# Mutations in an antibody Fv designed against an anti-sigma factor

The target was an anti-sigma factor from Actinomycetota.

Target sequence: MSDRISLTIPARAQYTGVATLVLGGIGSRLDLPYERMDDLQLAVLSVLESGAEQEITVEVEAVAGQLRVSLGPLAEGSGSSQGLGRVLDPLVDSFESVQRGGREWLELELSC

Starting Fv, numbered sequentially along each chain: VH: EVQLVQSGAEVKKPGASVKVSCKASGYIFLIYTIHWVRQAPGQGLEWIGGIFPFRRKTYYRRKFQGRVTMTADTSTSTVYMELSSLRSEDTAVYYCARNILGRPGIIPALHYWGQGTLVTVSS VL: DVQVTQSPSSLSASVGDRVTITCRSSQSLQNIYGISLLSWYLHKPGKAPQLLIYDASNRFSGVPDRFSGSGSGTDFTLTISSLQPEDFATYYCLQGYTSPATFGQGTKVEIK

Co-folded model of the target and the binder:
């Protein structure tokens, strides 16, 4: 599975339905178990709440039995906040704050 | 701005049910647990339970199990608490409250509170 | 159920006094990350409770710095370093380590 999907939405609460719908479609396409689908959606929504400013881009790619999710750009420092880390720890295998184009992004990995 | 706006006061007879609403705004409704807390006259605060809207997972204190039902309507960003088989000791102010970020489950640290709803149970 | 017991049940104090309220838990509230899951609230009649301290010692945003929390495990303290007129209220601790979450019985702080 080599598909890569990118979604950019305004960072506003009313667009969470769009994000949830698109992530559900991605998860179905990747045959994710429902629990993993829920984990992905909750992780993305939590990042959106914590760190997005005007808009957020979500990039999803399946690589070698893992799902990679990149989210950004984020407000500086928000990707490493203690509150967000506590939400993400049970949901994803790993996460890392990275710099991309001078802006903070968060990279998540989930097993498929 | 985060707000929790509750429905108005209710007067009920013993044996009836009451349904209190809590409309949320200013945040992503799905990712925060909403808890319910009450205070009877002359008493302290008592935790009743909570609901996590994303999975509609509910958590009830055992003494309310079987009498309380919590639901969420994601389209209106509203949670409801229904308490049945009312007794005079259920007379209290009922509050909804939202957790802080980083508490996706039952672990309360209650930041934003509704204004409270007085429920009076009398014959 | 985990019991939390506050002491004292009430106290009288003057503006400018240092006030100390304790909360004792029947078991440790410390999670695997070393965080004690206890919060403190201020409650005035006719108003909703207000969060003061979470995770034993973290002052919530916008809370005046005269409020501080300390302690870990089973023994916790809320301190008001210099009591102000608006601080006359009932104070509650809340343990969130195990279900059901439980409040202390409250400590009423009255003007002397």
């Amino acid at each position: 599975m080599s598909d890569r999907i990118s979604l950019t939405i305004p960072a506003r609460a009313q667009y969470t339905g769009v994000a949830t719908l698109v992530l559900g479609g991605i998860g179905s396409r990747l045959d994710l178990p429902y629990e993993r689908m829920d984990d992905l959606q909750l992780a993305v929504l939590s990042v959106l709440e914590s760190g997005a400013e005007q808009e957020i881009t979500v990039e999803v790619e399946a690589v070698a039995g893992q799902l990679r999710v990149s989210l950004g750009p984020l407000a500086e420092g928000s990707g490493s906040s203690q509150g967000l880390g506590r939400v993400l720890d049970p949901l994803v295998d790993s996460f890392e704050s990275v710099q991309r184009g001078g802006r903070e992004w968060l990279e998540l990995e989930l097993s498929c | 701005e985060v707000q929790l706006v509750q429905s108005g006061a209710e007067v009920k007879k013993p044996g009836a049910s009451v349904k209190v609403s809590c409309k949320a705004s200013g945040y992503i409704f799905l990712i925060y647990t909403i808890h319910w807390v009450r205070q009877a006259p002359g008493q302290g605060l008592e935790w009743i339970g909570g609901i996590f809207p994303f999975r509609r997972k509910t958590y009830y204190r055992r003494k309310f199990q079987g009498r309380v039902t919590m639901t969420a309507d994601t389209s209106t960003s509203t949670v409801y608490m229904e308490l049945s088989s009312l007794r005079s000791e259920d007379t209290a102010v009922y509050y909804c409250a939202r957790n802080i970020l980083g508490r996706p489950g039952i672990i309360p640290a209650l930041h934003y509170w509704g204004q409270g709803t007085l429920v009076t149970v009398s014959s | 159920d985990v019991q939390v017991t506050q002491s004292p049940s009430s106290l009288s104090a003057s503006v400018g006094d240092r006030v100390t309220i304790t909360c004792r838990s029947s078991q440790s509230l410390q999670n695997i990350y070393g965080i004690s899951l206890l919060s403190w609230y201020l409650h005035k009649p006719g108003k909703a409770p207000q969060l003061l301290i979470y995770d034993a010692s973290n002052r919530f945003s916008g809370v005046p710095d005269r409020f501080s929390g300390s302690g870990s495990g089973t023994d916790f303290t809320l301190t008001i370093s210099s009591l102000q007129p608006e601080d006359f209220a009932t104070y509650y601790c809340l343990q969130g380590y195990t279900s059901p979450a439980t409040f202390g019985q409250g400590t009423k702080v009255e003007i002397k």

All structures and effects on binding were computed rather than measured, each verdict reflecting how a predicted interface was rated.

## Trial 1. Heavy-chain position 31

Methionine was put in place of heavy-chain Ile31, a CDR-H1 residue that lay against target Leu42, Leu45 and Glu49. The variant scored below the starting design, which remained the parent. It could not be placed on the target with confidence. A compact, branched side chain may suit this largely nonpolar helical surface better than a long, flexible one.

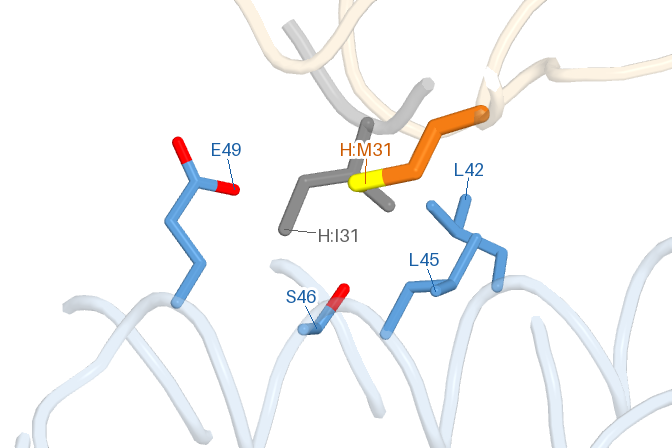
Methionine (orange) in place of heavy-chain Ile31 (gray), with target Leu42, Leu45, Ser46 and Glu49 (blue). Dashes in these pictures mark polar contacts in a single prediction; the text goes by what most predictions agree on, which may be fewer bonds.

## Trial 2. Heavy-chain position 55

Asparagine was tried in place of heavy-chain Arg55 in CDR-H2, which formed salt bridges with target Asp38 and Asp39. The mutation was predicted to be beneficial, and the variant became the parent. Asn55 made no lasting contact with the target, so the contacts did not explain the gain. Exposed salt bridges may have returned less than it cost to desolvate and immobilize the arginine.

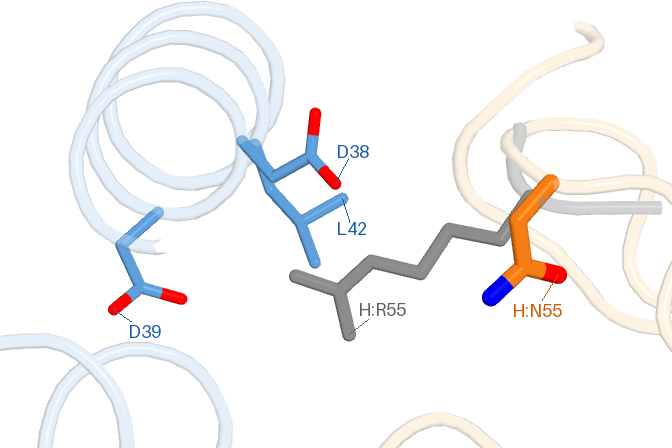
Asparagine in place of heavy-chain Arg55, with target Asp38, Asp39 and Leu42.

## Trial 3. Heavy-chain position 54

Leucine went in place of heavy-chain Phe54, whose ring extended from CDR-H2 onto target Asp38, Gln41 and Leu42. The change was computed to be strongly unfavorable. No reliable binding pose emerged. Since leucine is also hydrophobic, the broad, flat face of the ring was probably what mattered.

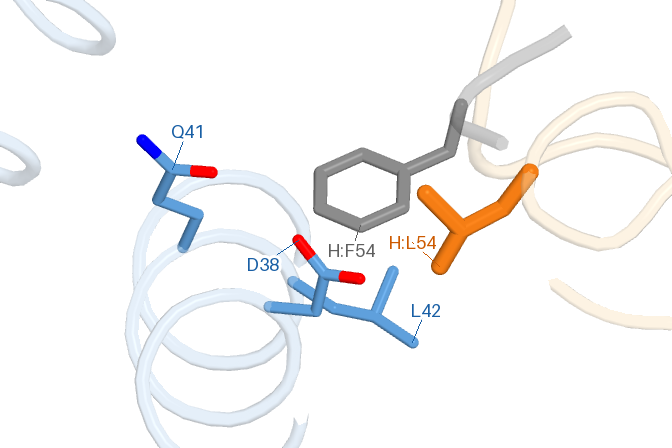
Leucine in place of heavy-chain Phe54, with target Asp38, Gln41 and Leu42.

## Trial 4. Heavy-chain position 52

Also in CDR-H2, isoleucine was put in place of heavy-chain Phe52, which rested on target Leu42. This variant scored far below the parent. Its position on the target was uncertain, but a smaller, β-branched side chain plausibly could not cover that leucine or support the loop as the ring had.

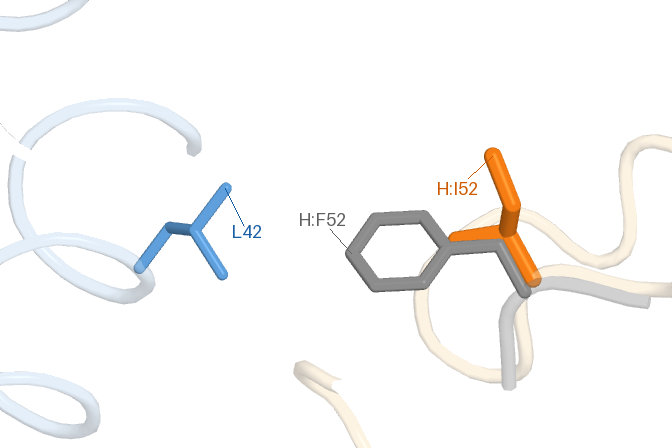
Isoleucine in place of heavy-chain Phe52, superimposed on the parent's pose, with target Leu42.

## Trial 5. Heavy-chain position 30

Heavy-chain Leu30 in CDR-H1 made a nonpolar contact with target Leu45. Arginine in its place was predicted to be deleterious. The modelled complex was too uncertain to assign contacts, although bringing a charge against a hydrophobic patch would be expected to carry a penalty.

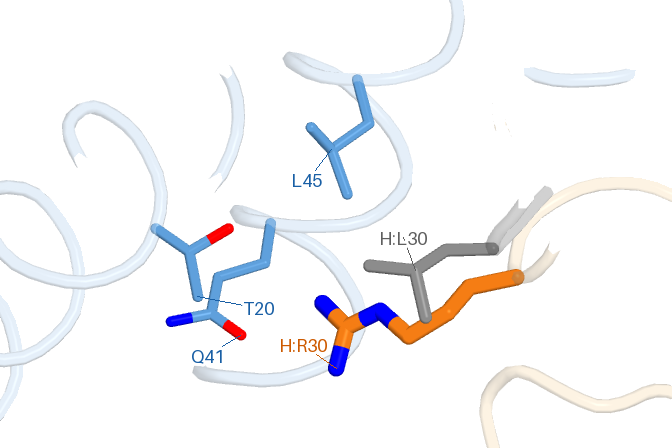
Arginine in place of heavy-chain Leu30, with target Thr20, Gln41 and Leu45.

## Trial 6. Light-chain position 55

Glycine was introduced in place of light-chain Asp55, a CDR-L2 residue that formed a salt bridge with target Arg86. The variant scored below the parent and gave no dependable pose. Glycine removes the whole side chain and frees the backbone, so the loss could have reflected a gap or a looser loop as readily as the missing charge.

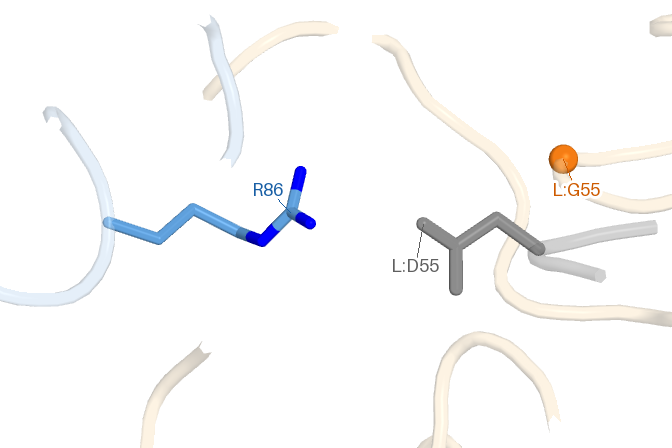
Glycine in place of light-chain Asp55, with target Arg86.

## Trial 7. Light-chain position 31

Aspartate was put in place of light-chain Asn31 in CDR-L1, which had no persistent contact with the target. The mutation was computed to be strongly favorable and was carried forward alongside heavy-chain Asn55. The aspartate made no persistent contact either, leaving the gain without a direct explanation. A change in loop conformation or in longer-range electrostatics was possible.

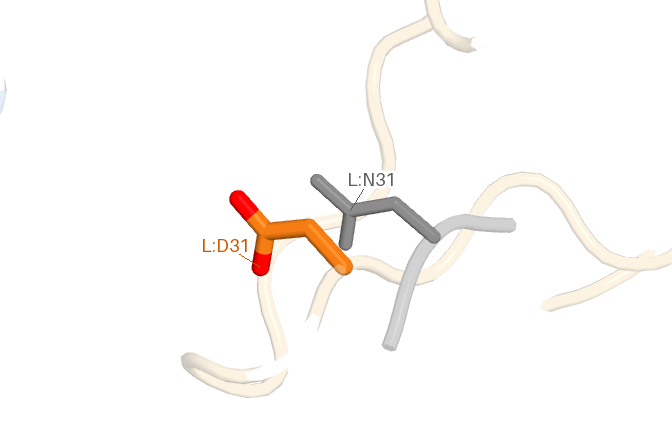
Aspartate in place of light-chain Asn31, with no target residue near enough to show.

## Trial 8. Heavy-chain position 27

Glutamine was tried in place of heavy-chain Tyr27, a CDR-H1 residue that only grazed target Ala13 and Glu49. The effect was predicted to be deleterious. Glutamine kept the same marginal contacts, which therefore did not account for the result. The aromatic ring may have helped to hold CDR-H1 in shape.

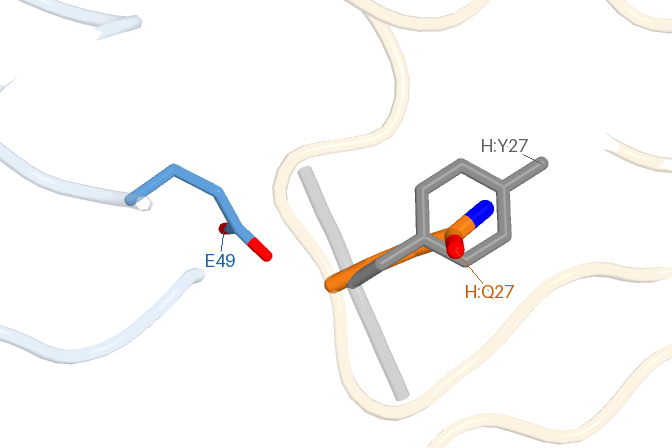
Glutamine in place of heavy-chain Tyr27, with target Glu49.

## Trial 9. Heavy-chain position 28

Asparagine went in place of heavy-chain Ile28 in CDR-H1. The isoleucine nestled among target Thr16, Leu48 and Glu49 and made a backbone hydrogen bond with the glutamate. The variant scored far below the parent.

Asn28 retained only the contact with target Thr16. Heavy-chain Tyr32 also lost its hydrogen bond to target Glu49, while heavy-chain Ile31 gained a contact with target Leu42. A polar amide probably could not fill the nonpolar site, allowing the loop to shift.

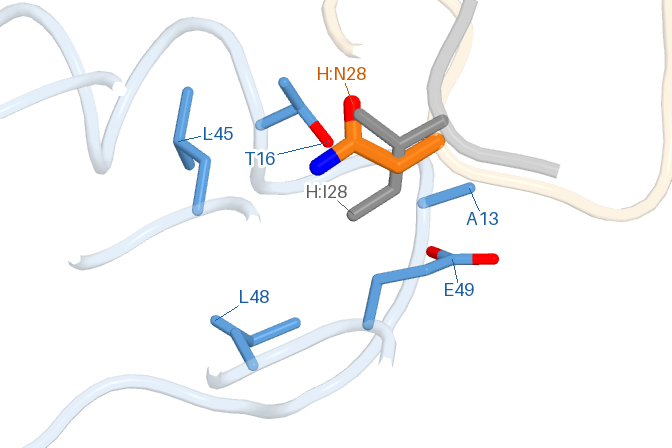
Asparagine in place of heavy-chain Ile28, with target Ala13, Thr16, Leu45, Leu48 and Glu49.

## Trial 10. Heavy-chain position 27

Threonine was put in place of heavy-chain Tyr27, which lay just within reach of target Ala13 and Glu49. This mutation was computed to be unfavorable, even though Thr27 formed a hydrogen bond to that glutamate. Together with the glutamine variant, it suggested that the ring had a structural role that a new polar contact could not replace.

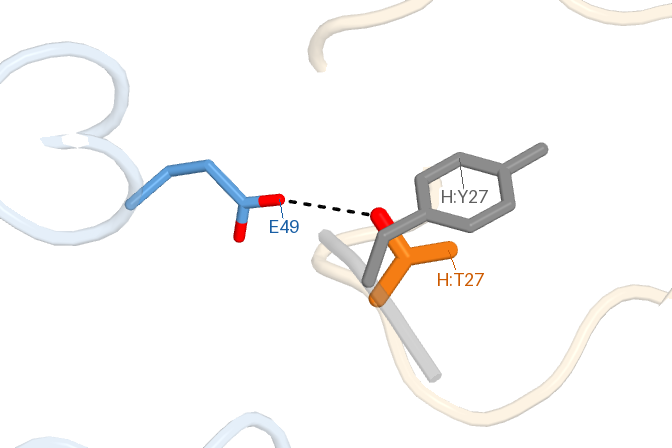
Threonine in place of heavy-chain Tyr27, with target Glu49.

## Trial 11. Light-chain position 55

Glutamine was tried in place of light-chain Asp55, the salt-bridge partner of target Arg86. The mutation was predicted to be neutral, and the parent was retained. Gln55 only brushed the arginine, while heavy-chain Ile31 gained a contact with target Leu42. The charge thus appeared dispensable, perhaps provided that a side chain remained, although glycine had been tested in an earlier parent.

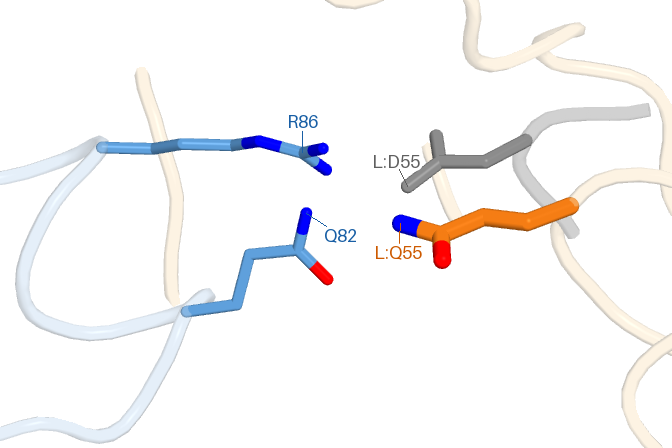
Glutamine in place of light-chain Asp55, with target Gln82 and Arg86.

## Trial 12. Heavy-chain position 54

Asparagine was introduced in place of heavy-chain Phe54, which covered target Asp38, Gln41 and Leu42. The change was predicted to be highly deleterious, and the complex had no well-defined arrangement. An amide could in principle pair with the polar neighbors, but the losses with both leucine and asparagine pointed to a need for a large aromatic surface.

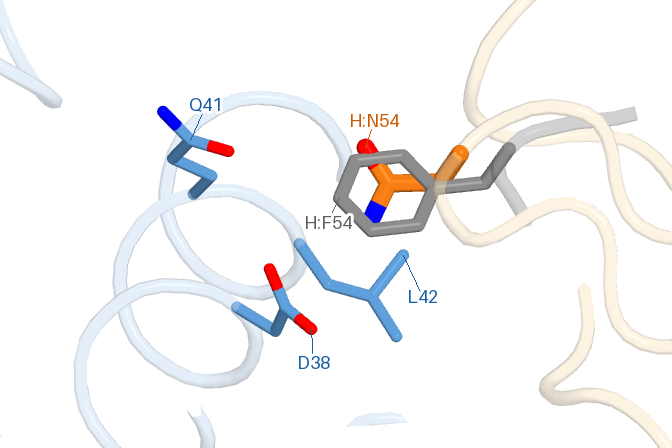
Asparagine in place of heavy-chain Phe54, with target Asp38, Gln41 and Leu42.

## Trial 13. Light-chain position 60

Alanine went in place of light-chain Phe60, a CDR-L2 residue that did not consistently touch the target. The variant scored about level with the parent and was not kept. Alanine likewise made no stable contact, and the ring seemed to contribute little to the interface, even indirectly.

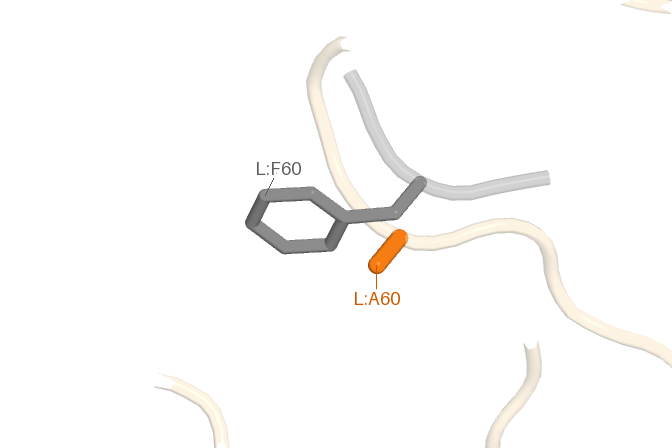
Alanine in place of light-chain Phe60, with no target residue near enough to show.

## Trial 14. Heavy-chain position 32

Heavy-chain Tyr32 in CDR-H1 both leaned on target Glu49 and hydrogen-bonded to it. Leucine in its place was computed to be unfavorable. Leu32 preserved the packing but had no hydroxyl to offer the carboxylate. Loss of that bond, or of the ring's shape, was the likely cause.

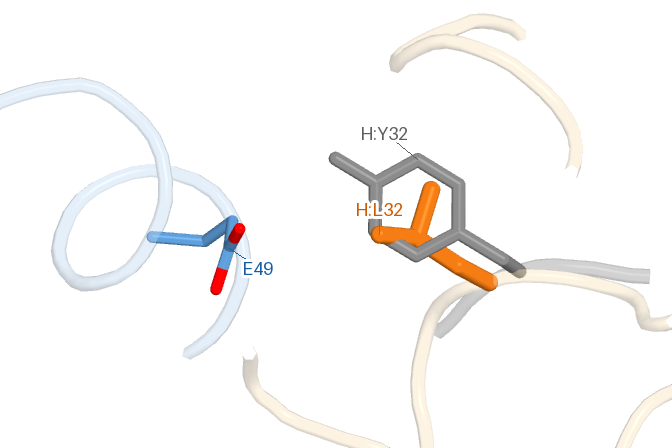
Leucine in place of heavy-chain Tyr32, with target Glu49.

## Trial 15. Heavy-chain position 108

Aspartate was put in place of heavy-chain Pro108 in CDR-H3, which made no sustained contact with the target. The variant scored far above the parent and succeeded it. Asp108 formed a salt bridge with target Arg86. The added charge probably complemented that arginine and may have eased its repulsion from heavy-chain Arg103, although removing proline could also have relaxed the loop.

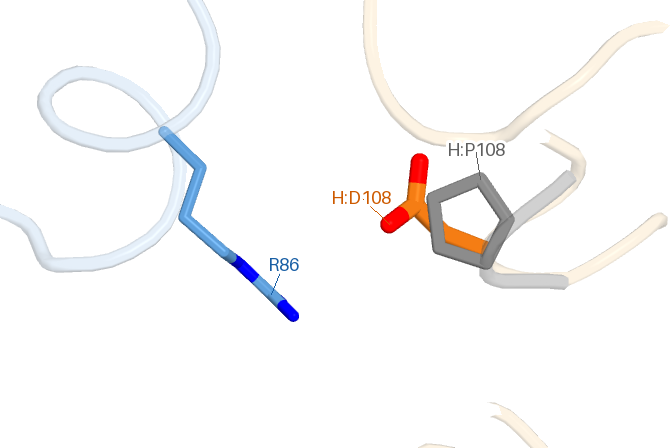
Aspartate in place of heavy-chain Pro108, with target Arg86.

## Trial 16. Heavy-chain position 30

Isoleucine was tried in place of heavy-chain Leu30, which in this parent lightly touched target Thr20 and Leu45. The exchange was predicted to be neutral and was not adopted. Ile30 sat more firmly against target Leu45, to no evident advantage. Set beside the arginine variant, this suggested that nonpolar character mattered more here than exact shape.

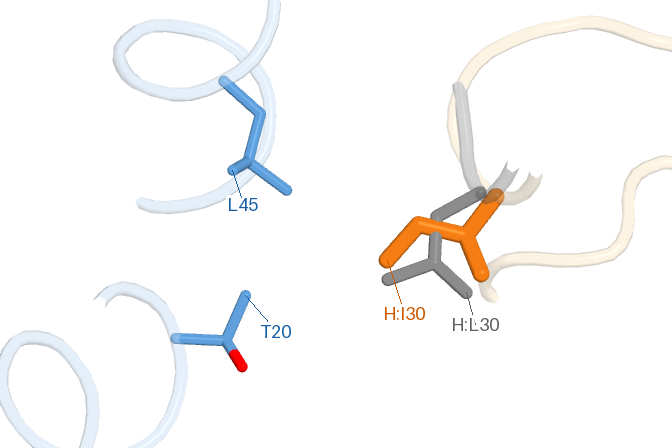
Isoleucine in place of heavy-chain Leu30, with target Thr20 and Leu45.

## Trial 17. Heavy-chain position 103

Glutamine went in place of heavy-chain Arg103 in CDR-H3, which lay against target Arg86 with their positive charges close together. The mutation was computed to be unfavorable. Gln103 only skimmed target Arg86 and Val87, while light-chain Tyr33 gained packing against target Asp89. Arginines can stack despite their like charges, particularly with carboxylates nearby, and the lost packing may have outweighed any relief of repulsion.

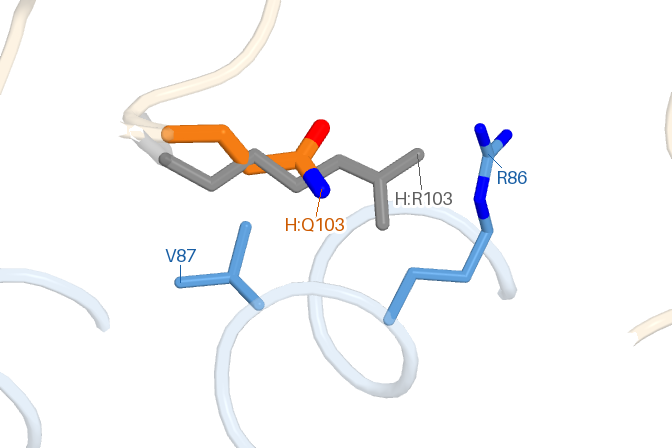
Glutamine in place of heavy-chain Arg103, with target Arg86 and Val87.

## The best design and the target's preferences

The variant from trial 15 was best overall, scoring far above the start with a confidently predicted interface. It carried asparagine in place of heavy-chain Arg55, aspartate in place of light-chain Asn31 and aspartate in place of heavy-chain Pro108.

Final Fv: VH: EVQLVQSGAEVKKPGASVKVSCKASGYIFLIYTIHWVRQAPGQGLEWIGGIFPFNRKTYYRRKFQGRVTMTADTSTSTVYMELSSLRSEDTAVYYCARNILGRPGIIDALHYWGQGTLVTVSS VL: DVQVTQSPSSLSASVGDRVTITCRSSQSLQDIYGISLLSWYLHKPGKAPQLLIYDASNRFSGVPDRFSGSGSGTDFTLTISSLQPEDFATYYCLQGYTSPATFGQGTKVEIK

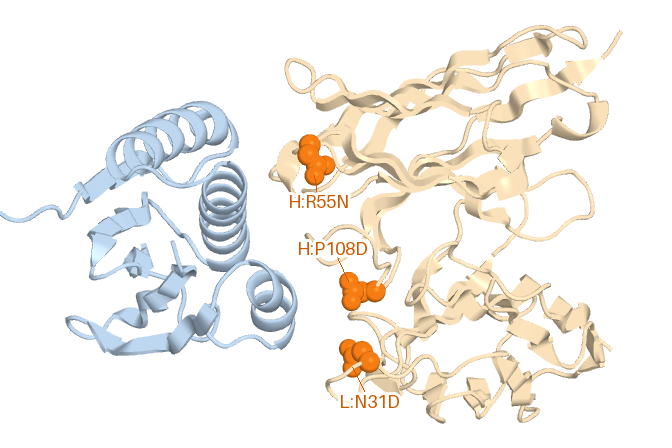
The final complex, with the target in pale blue, the Fv in pale orange and the side chains that differ from the start as orange spheres.

Along the target helix bearing Leu42, Leu45 and Glu49, the predictions favored close nonpolar packing. In the heavy chain, this meant branched aliphatic residues at 28, 30 and 31, aromatic rings at 52 and 54, and tyrosines at 27 and 32. Replacing Ile28, Phe52 or Phe54 brought the largest computed losses.

Around target Arg86, the predictions favored aspartate at heavy-chain 108 and arginine at heavy-chain 103, while light-chain 55 accepted aspartate or glutamine. Heavy-chain Leu101 and light-chain Ile35 also flanked the target arginine, and light-chain Tyr33 hydrogen-bonded to target Asp89, but none of these was varied. Asparagine at heavy-chain 55 and aspartate at light-chain 31 were preferred without any stable target contact.

The predictions argued against trading the heavy-chain rings for smaller groups, putting polar or charged residues on the hydrophobic patch, and using glycine at light-chain 55. They also cautioned against judging a charge by its nearest partner alone, since one salt-bridged arginine was better replaced and one beside a like charge was better kept.